Side-chain replacements in a minibinder for a Deinococcus CENP-V/GFA protein

A phenylalanine on a β-strand lies at the heart of this site, in the company of prolines, histidines and tryptophans. The target is a CENP-V/GFA domain-containing protein from Deinococcus, possibly just one domain of it, and the binder is an 84-residue helical minibinder. Nothing here is measured in a lab: the structures are computed, and each effect is judged from a model's assessment of the interface.

Target sequence: MNTPMIHWQGERMADWKPGLIRQEDGGTGHHYVCPCGCNRVYFAPHAVVSGSVETGDLTLTPSLFHNAPGCCGWHGWLRDGVFESVETAWHTRTW

Starting binder: SEELIEKIVEKMEKEIADFLKTNKKKMKKKKYTPNAAIQYFRVVFVRENKIDDEIADRAMLLFLEQYKEEVNKLIEEVLNSKNQ

The two are predicted to dock like this:
Amino acid sequence: MNTPMIHWQGERMADWKPGLIRQEDGGTGHHYVCPCGCNRVYFAPHAVVSGSVETGDLTLTPSLFHNAPGCCGWHGWLRDGVFESVETAWHTRTW
Amino acid sequence: SEELIEKIVEKMEKEIADFLKTNKKKMKKKKYTPNAAIQYFRVVFVRENKIDDEIADRAMLLFLEQYKEEVNKLIEEVLNSKNQ
């Protein structure tokens, strides 16, 4: 499953949608809404390989894992502005 | 290879506690969730050990499957500690 990133420009919880992403204030990490549709917000302290939120082509490394207790189990990559789900059963695991 | 992944998992198991203690103040100041703390460990570990991203993925998944309750308890203790 591929979910395009969407520049998060102040959307409140009622308007959250999969793939919203913004850079944190005062740092290089990113806050984003899970691409799986669980509507939870995650934080990626990940390194930027290329692109940005503003240009819509952000690539982060390494992959993104949502596997702590209470998380949806989504696992994937953000590459060239697209959240790319890993096609293994791993992304369906919850804790 | 499977042997490489097992070695990486052993190293993760040996290092995660000290990592969390060393980075406790930063993670608490930034209000990291448990998931953010795990991701931060992974980001730093992969970078410092120069591990290929695909191999790191497989190793981290296996690590968490084998040690999930221990890791979760450790993270909860570190992030919810009253020590300032």

The central phenylalanine is target F65, which binder helices 2 and 3 both touch. Each step makes one or more replacements in the binder and compares the variant with the parent, meaning the best design so far. Replacements carry forward only when the variant becomes the new parent.

Step 1. What does A36I+D53G, in helices 2 and 3, do to the starting design? Result: Predicted binding is greatly reduced, and the parent stays. Binder I36 rests against target F43, as the alanine does. Binder D53 hydrogen-bonds to target T61 and lies against target P62 and W77, whereas glycine only grazes W77. Binder N35 also loses its hydrogen bond to the target F65 backbone, although binder Q39 gains one to target N67. Removing the aspartate is a plausible cause, but the bulkier isoleucine may share the blame.

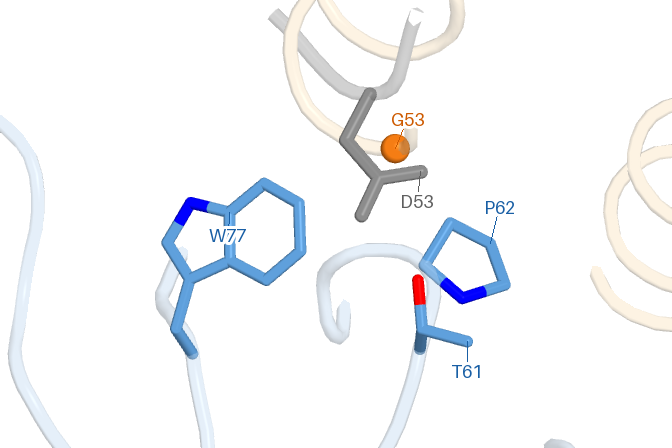
D53G beside target T61, P62 and W77, with the old side chain gray, the new one orange and target residues blue. Dashes in these pictures mark polar contacts in a single prediction; only those that persist from model to model count as bonds in the text.

Step 2. How does Y40A, in helix 2, compare with the parent? Result: It underperforms in silico and is dropped. The binder's tyrosine lies against target P45, which alanine hardly reaches, and binder A36 loses its contact with target F43 as well. Aromatic rings pair well with proline rings, so the tyrosine probably supplies useful cover and helps seat this part of the helix.

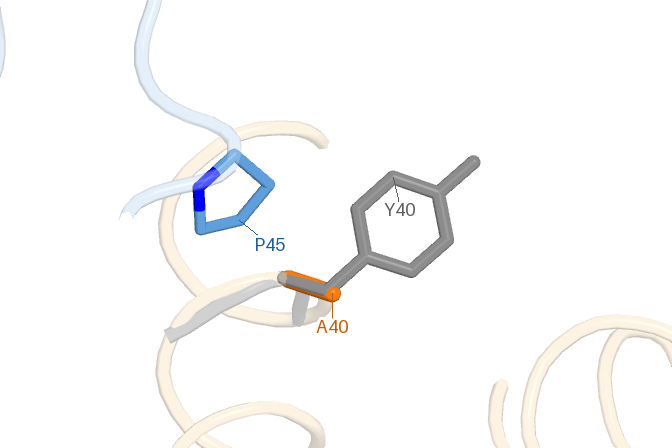
Y40A with target P45.

Step 3. What follows from R58K in helix 3? Result: Predicted binding is essentially unchanged, and the parent is retained. Neither arginine nor lysine at binder position 58 makes a lasting contact with the target. The replacement keeps a long, positively charged side chain, so the interface presumably has little to register.

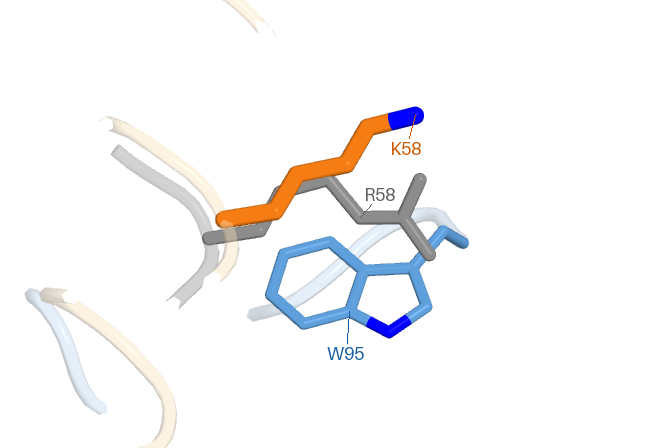
R58K with target W95.

Step 4. How does helix 3 take L64V+E65Q? Result: The pair is predicted to be tolerated, with no gain to carry forward. Binder V64 still touches target W95, like the leucine it replaces. Binder E65 forms a salt bridge with target R93, while the neutral glutamine merely brushes target W90 and R93. The salt bridge therefore seems dispensable, at least in this combination.

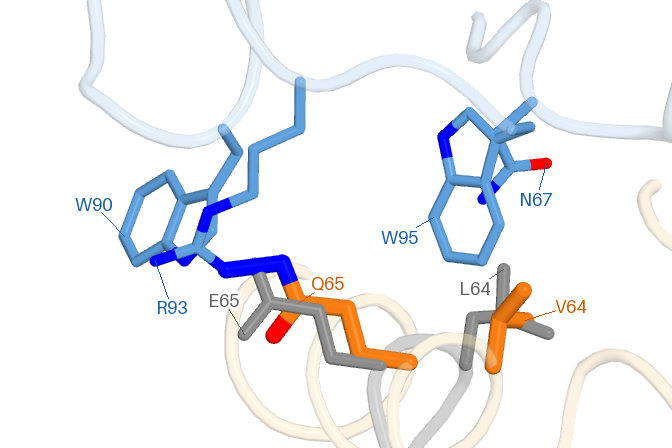
L64V+E65Q with target N67, W90, R93 and W95.

Step 5. What is the effect of L61F+E65S, also in helix 3? Result: The variant underperforms by a wide margin in silico and is discarded. Binder F61 meets target F65 and W90, just as leucine does. Binder S65 gives up the salt bridge to target R93 and touches target W95, which binder L64 no longer reaches. A rigid ring may fit poorly among the target's aromatics, or serine may weaken the helix; this step cannot separate the two.

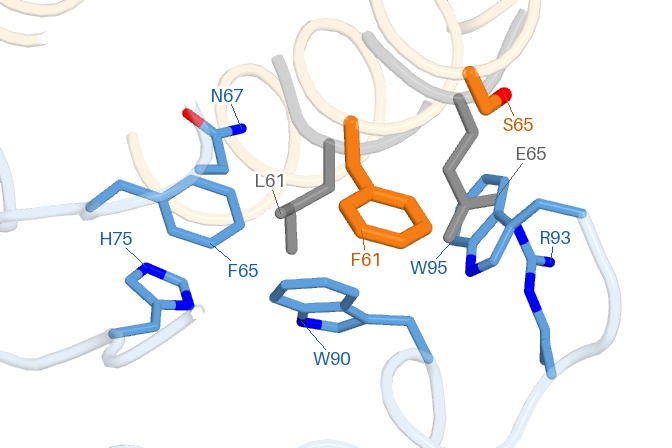
L61F+E65S with target F65, N67, H75, W90, R93 and W95.

Step 6. What happens with Y40V+V43A in helix 2? Result: Predicted binding falls sharply, so the parent stands. The model cannot place this variant on the target with confidence, leaving no new contacts to interpret. In the parent, binder Y40 covers target P45, and binder V43 nestles against target P45, H46 and P62. Shrinking both side chains probably strips too much nonpolar surface from this proline-rich patch.

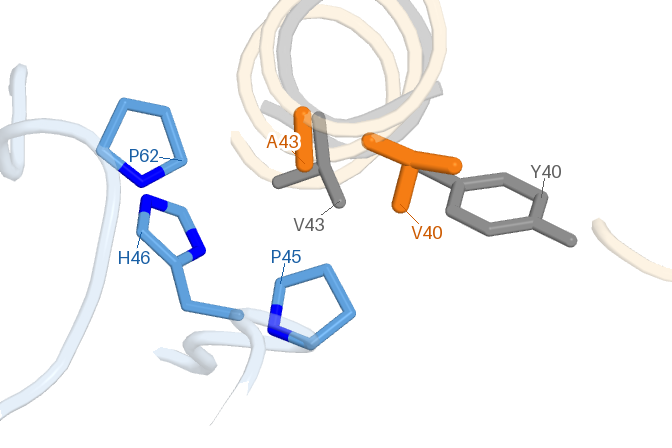
Y40V+V43A with target P45, H46 and P62.

Step 7. How does A36D+E65R, spanning helices 2 and 3, fare? Result: It is predicted to be damaging and is not kept. Binder D36 stays against target F43 and adds a hydrogen bond to its backbone, but binder Q39 loses touch with target P45. Binder R65 has no salt bridge to target R93 and only skims target W95. A carboxylate beside an aromatic ring could be costly, as could a positive charge near R93. Either way, a new hydrogen bond does not guarantee a better design.

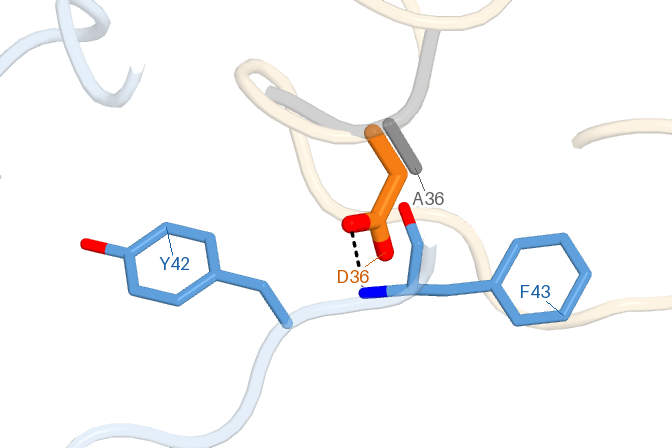
A36D with target Y42 and F43.

Step 8. Where does D53K+L64I, in helix 3, leave the design? Result: Predicted binding is greatly reduced, and the parent remains. No reliable binding arrangement emerges for the variant. Lysine puts a long positive side chain where binder D53 fits against target T61, P62 and W77, and isoleucine reshapes the side chain facing target W95. Because valine is tolerated at binder position 64 in step 4, suspicion falls mainly on D53K, though it is not tested alone.

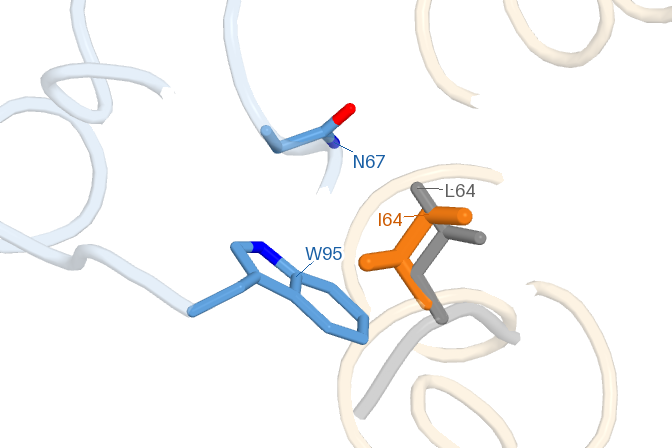
L64I, overlaid on the parent's pose, with target N67 and W95.

Step 9. What does V43G do in helix 2? Result: The variant underperforms the parent in silico and is set aside. The binder's valine touches target P45, H46 and P62, while glycine keeps only a faint contact with P62. Binder Q39 also slips off target P45. The likely cost is an unfilled space between the target's prolines, perhaps compounded by glycine's tendency to loosen a helix.

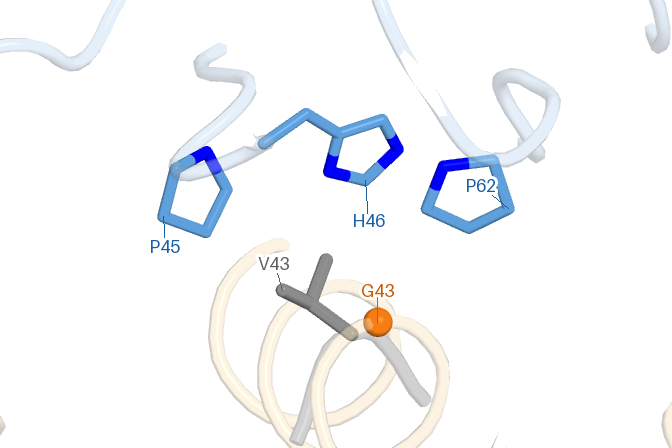
V43G with target P45, H46 and P62.

Step 10. What comes of E65S+K68R in helix 3? Result: Predicted binding is reduced, so neither replacement is kept. Binder S65 makes no steady target contact in place of the salt bridge to target R93. Binder R68 lies against target W95 as lysine does, and binder V71 joins it there. Since step 4 gives up the salt bridge without harm, serine's short side chain or weaker helix preference may matter more, although the arginine cannot be cleared.

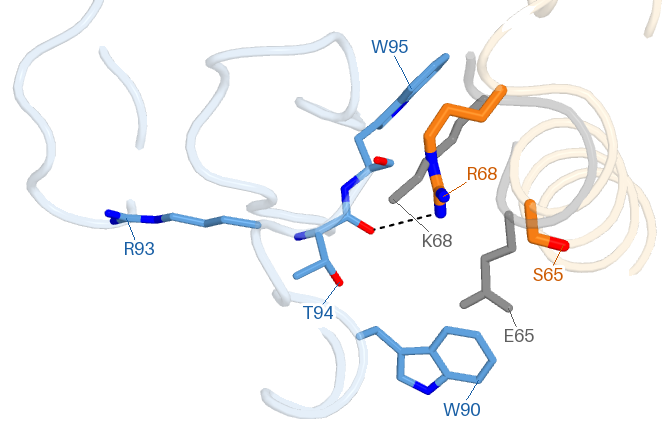
E65S+K68R with target W90, R93, T94 and W95.

Step 11. How does E65V, on its own, affect the design? Result: This helix 3 replacement is predicted to be severely damaging and is rejected. The model finds no dependable placement for the variant. Valine cannot form the glutamate's salt bridge to target R93, but neither can the glutamine tolerated in step 4. A better inference is that binder position 65 suits a long, polar, helix-friendly side chain, whereas valine is short, nonpolar and β-branched.

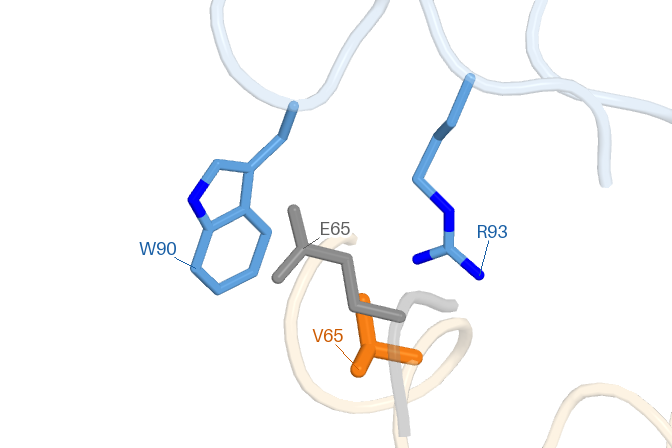
E65V with target W90 and R93.

Step 12. What is the outcome of L61K in helix 3? Result: It underperforms in silico, and the parent is kept. The binder's leucine touches target F65 and W90. Lysine retains only F65, and binder K68 loses its contact with target W95. The probable difficulty is a charged group in an aromatic, water-poor setting where an uncharged side chain is more at home.

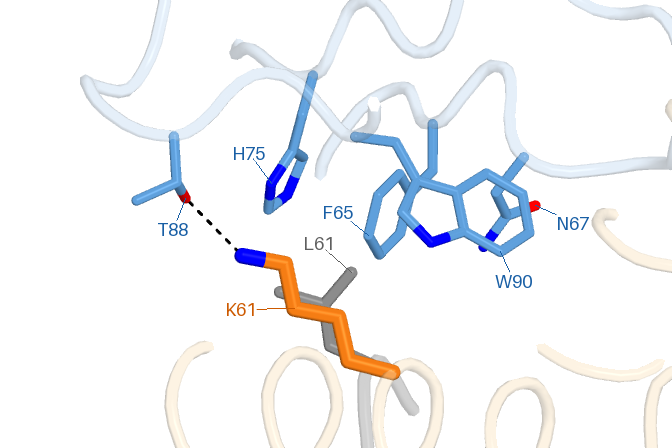
L61K with target F65, N67, H75, T88 and W90.

Step 13. How does N35T+E65Q, in helices 2 and 3, perform? Result: Predicted binding drops steeply, and the variant is abandoned. Its position on the target is too uncertain for contacts to be read. In the parent, binder N35 tucks against target Y42, H66, A68 and C71 and hydrogen-bonds to the backbone of target F65, N67 and A68. Threonine lacks the amide that serves this network. With E65Q tolerated alongside L64V in step 4, N35T is the likelier cause.

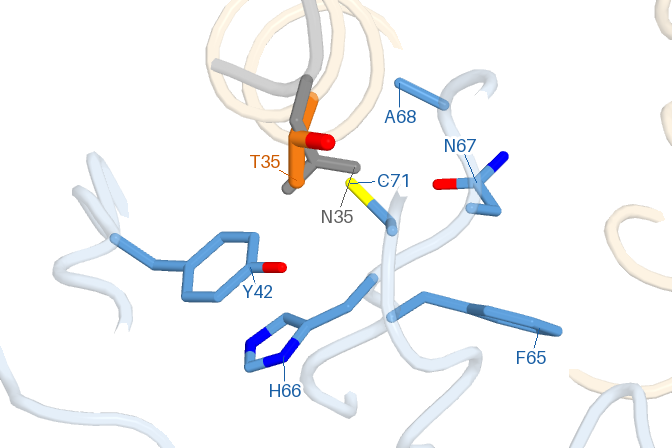
N35T with target Y42, F65, H66, N67, A68 and C71.

Step 14. What does R42F bring about in helix 2? Result: It outperforms the parent by a wide margin in silico and becomes the new parent. The binder's arginine lies along target P62, S63 and F65 and hydrogen-bonds to the side chain and backbone of S63. Phenylalanine keeps only the contact with target F65. Around it, binder M60 reaches target P62, binder L61 reaches target H75, and binder L64 moves from target W95 to F65. Binder I38 leaves target A68, and binder K68 leaves W95. Nonpolar packing around target F65 appears to be worth more than the arginine's hydrogen bonds.

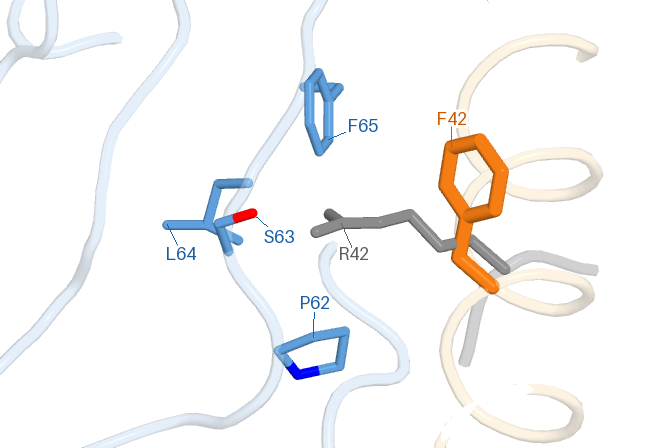
R42F with target P62, S63, L64 and F65.

Step 15. What does R58K do in the parent that now carries R42F? Result: Predicted binding is again about the same, and the replacement is not adopted. Binder position 58, in helix 3, still has no persistent target contact with either side chain. The rearranged interface apparently gives it no new role.

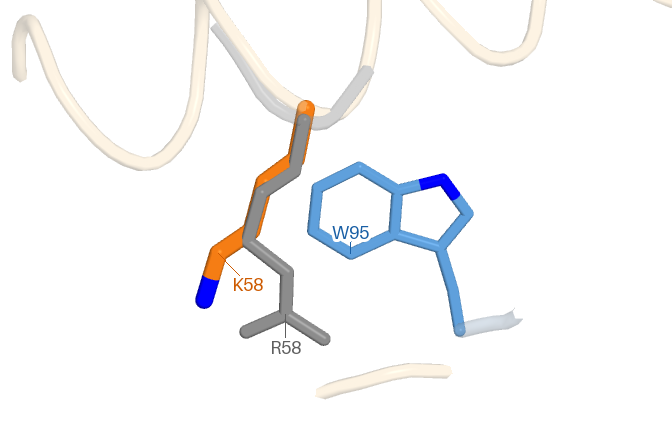
R58K in the R42F background, with target W95.

Step 16. How does I38L+L61M, in helices 2 and 3, compare? Result: The pair is predicted to be advantageous and joins R42F in a new parent. Binder I38 has no steady target contact, but leucine reaches target F65 and A68. Binder M61 keeps the leucine's contacts with target F65 and H75 while letting go of W90. Binder F42 and D53 gain contact with target P62 as binder M60 loses it, and binder D57 settles against target S63. Leucine's different branching and methionine's flexibility may both help enclose target F65, so neither can take sole credit.

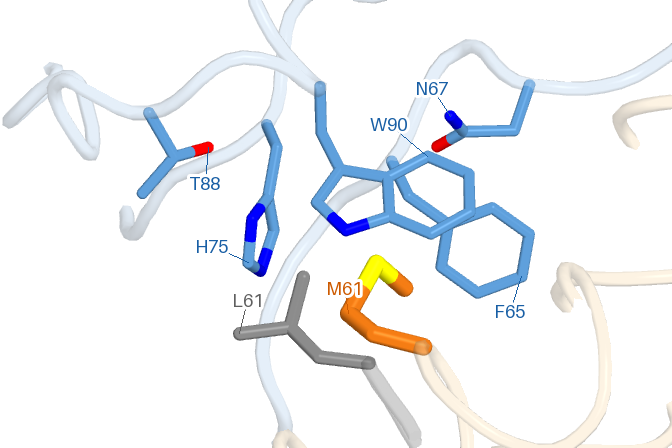
L61M with target F65, N67, H75, T88 and W90.

Step 17. What results from E13R+N35Q, in helices 1 and 2? Result: Predicted binding is reduced, and the parent holds. Binder position 13 makes no steady target contact before or after. Binder Q35 still touches target Y42 and C71, but trades the asparagine's hydrogen bonds to the target F65, N67 and A68 backbone for one to the target F43 backbone. Binder L38 and Q39 lose their packing against target F65. The longer glutamine probably overshoots the asparagine's niche, although an indirect effect of E13R is not excluded.

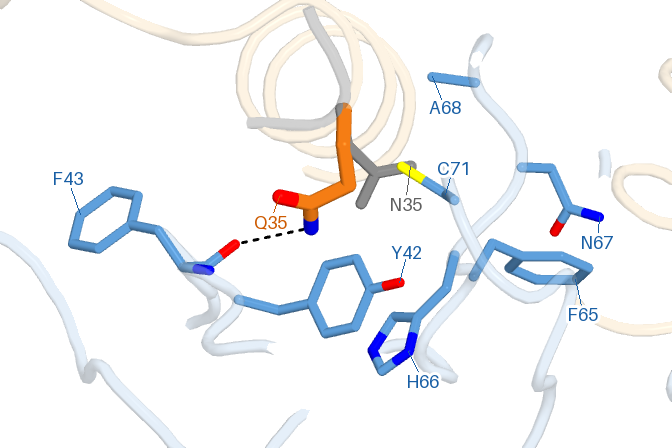
N35Q with target Y42, F43, F65, H66, N67, A68 and C71.

The best design is the one from step 16, carrying I38L+R42F+L61M. It far outperforms the starting design in silico, and its interface is modelled with confidence.

Final binder: SEELIEKIVEKMEKEIADFLKTNKKKMKKKKYTPNAALQYFFVVFVRENKIDDEIADRAMMLFLEQYKEEVNKLIEEVLNSKNQ

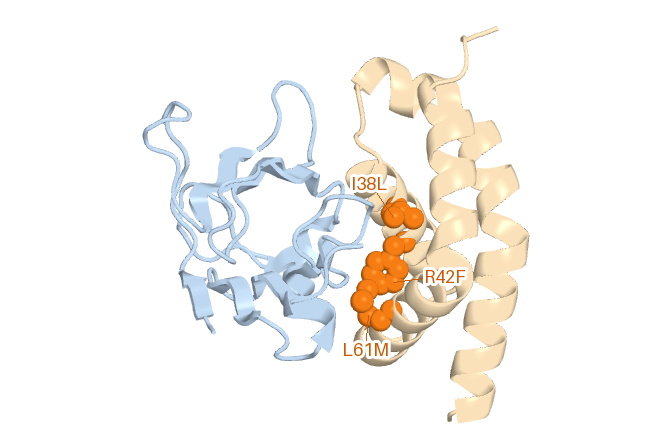
The whole final complex, with the target pale blue, the binder pale orange and side chains that differ from the start as orange spheres.

What does this target want from a binder? The predictions favor a nonpolar enclosure for target F65, built from binder L38, F42, M60, M61 and L64, with phenylalanine at position 42 the clearest gain. They also favor covering the target's prolines: an aromatic ring at binder position 40 for P45, and a compact nonpolar side chain at 43 between P45 and P62.

Polar anchors flank this core. Binder N35 and Q39 hydrogen-bond to the target backbone, while binder D53 bonds to target T61 and binder D57 to target S63 and H75. The predictions support keeping N35 and D53, though only through paired replacements, and Q39 and D57 are untested. Binder position 65 seems to want a long polar side chain such as glutamate or glutamine; in the final model it rests against target W90, without the salt bridge to R93. Binder position 58 accepts arginine or lysine.

The predictions disfavor cutting binder Y40 or V43 down to alanine or glycine respectively, placing lysine at 61 and placing valine at 65. With less certainty, they also argue against a bulky or charged residue at binder position 36, phenylalanine at 61 and serine or arginine at 65.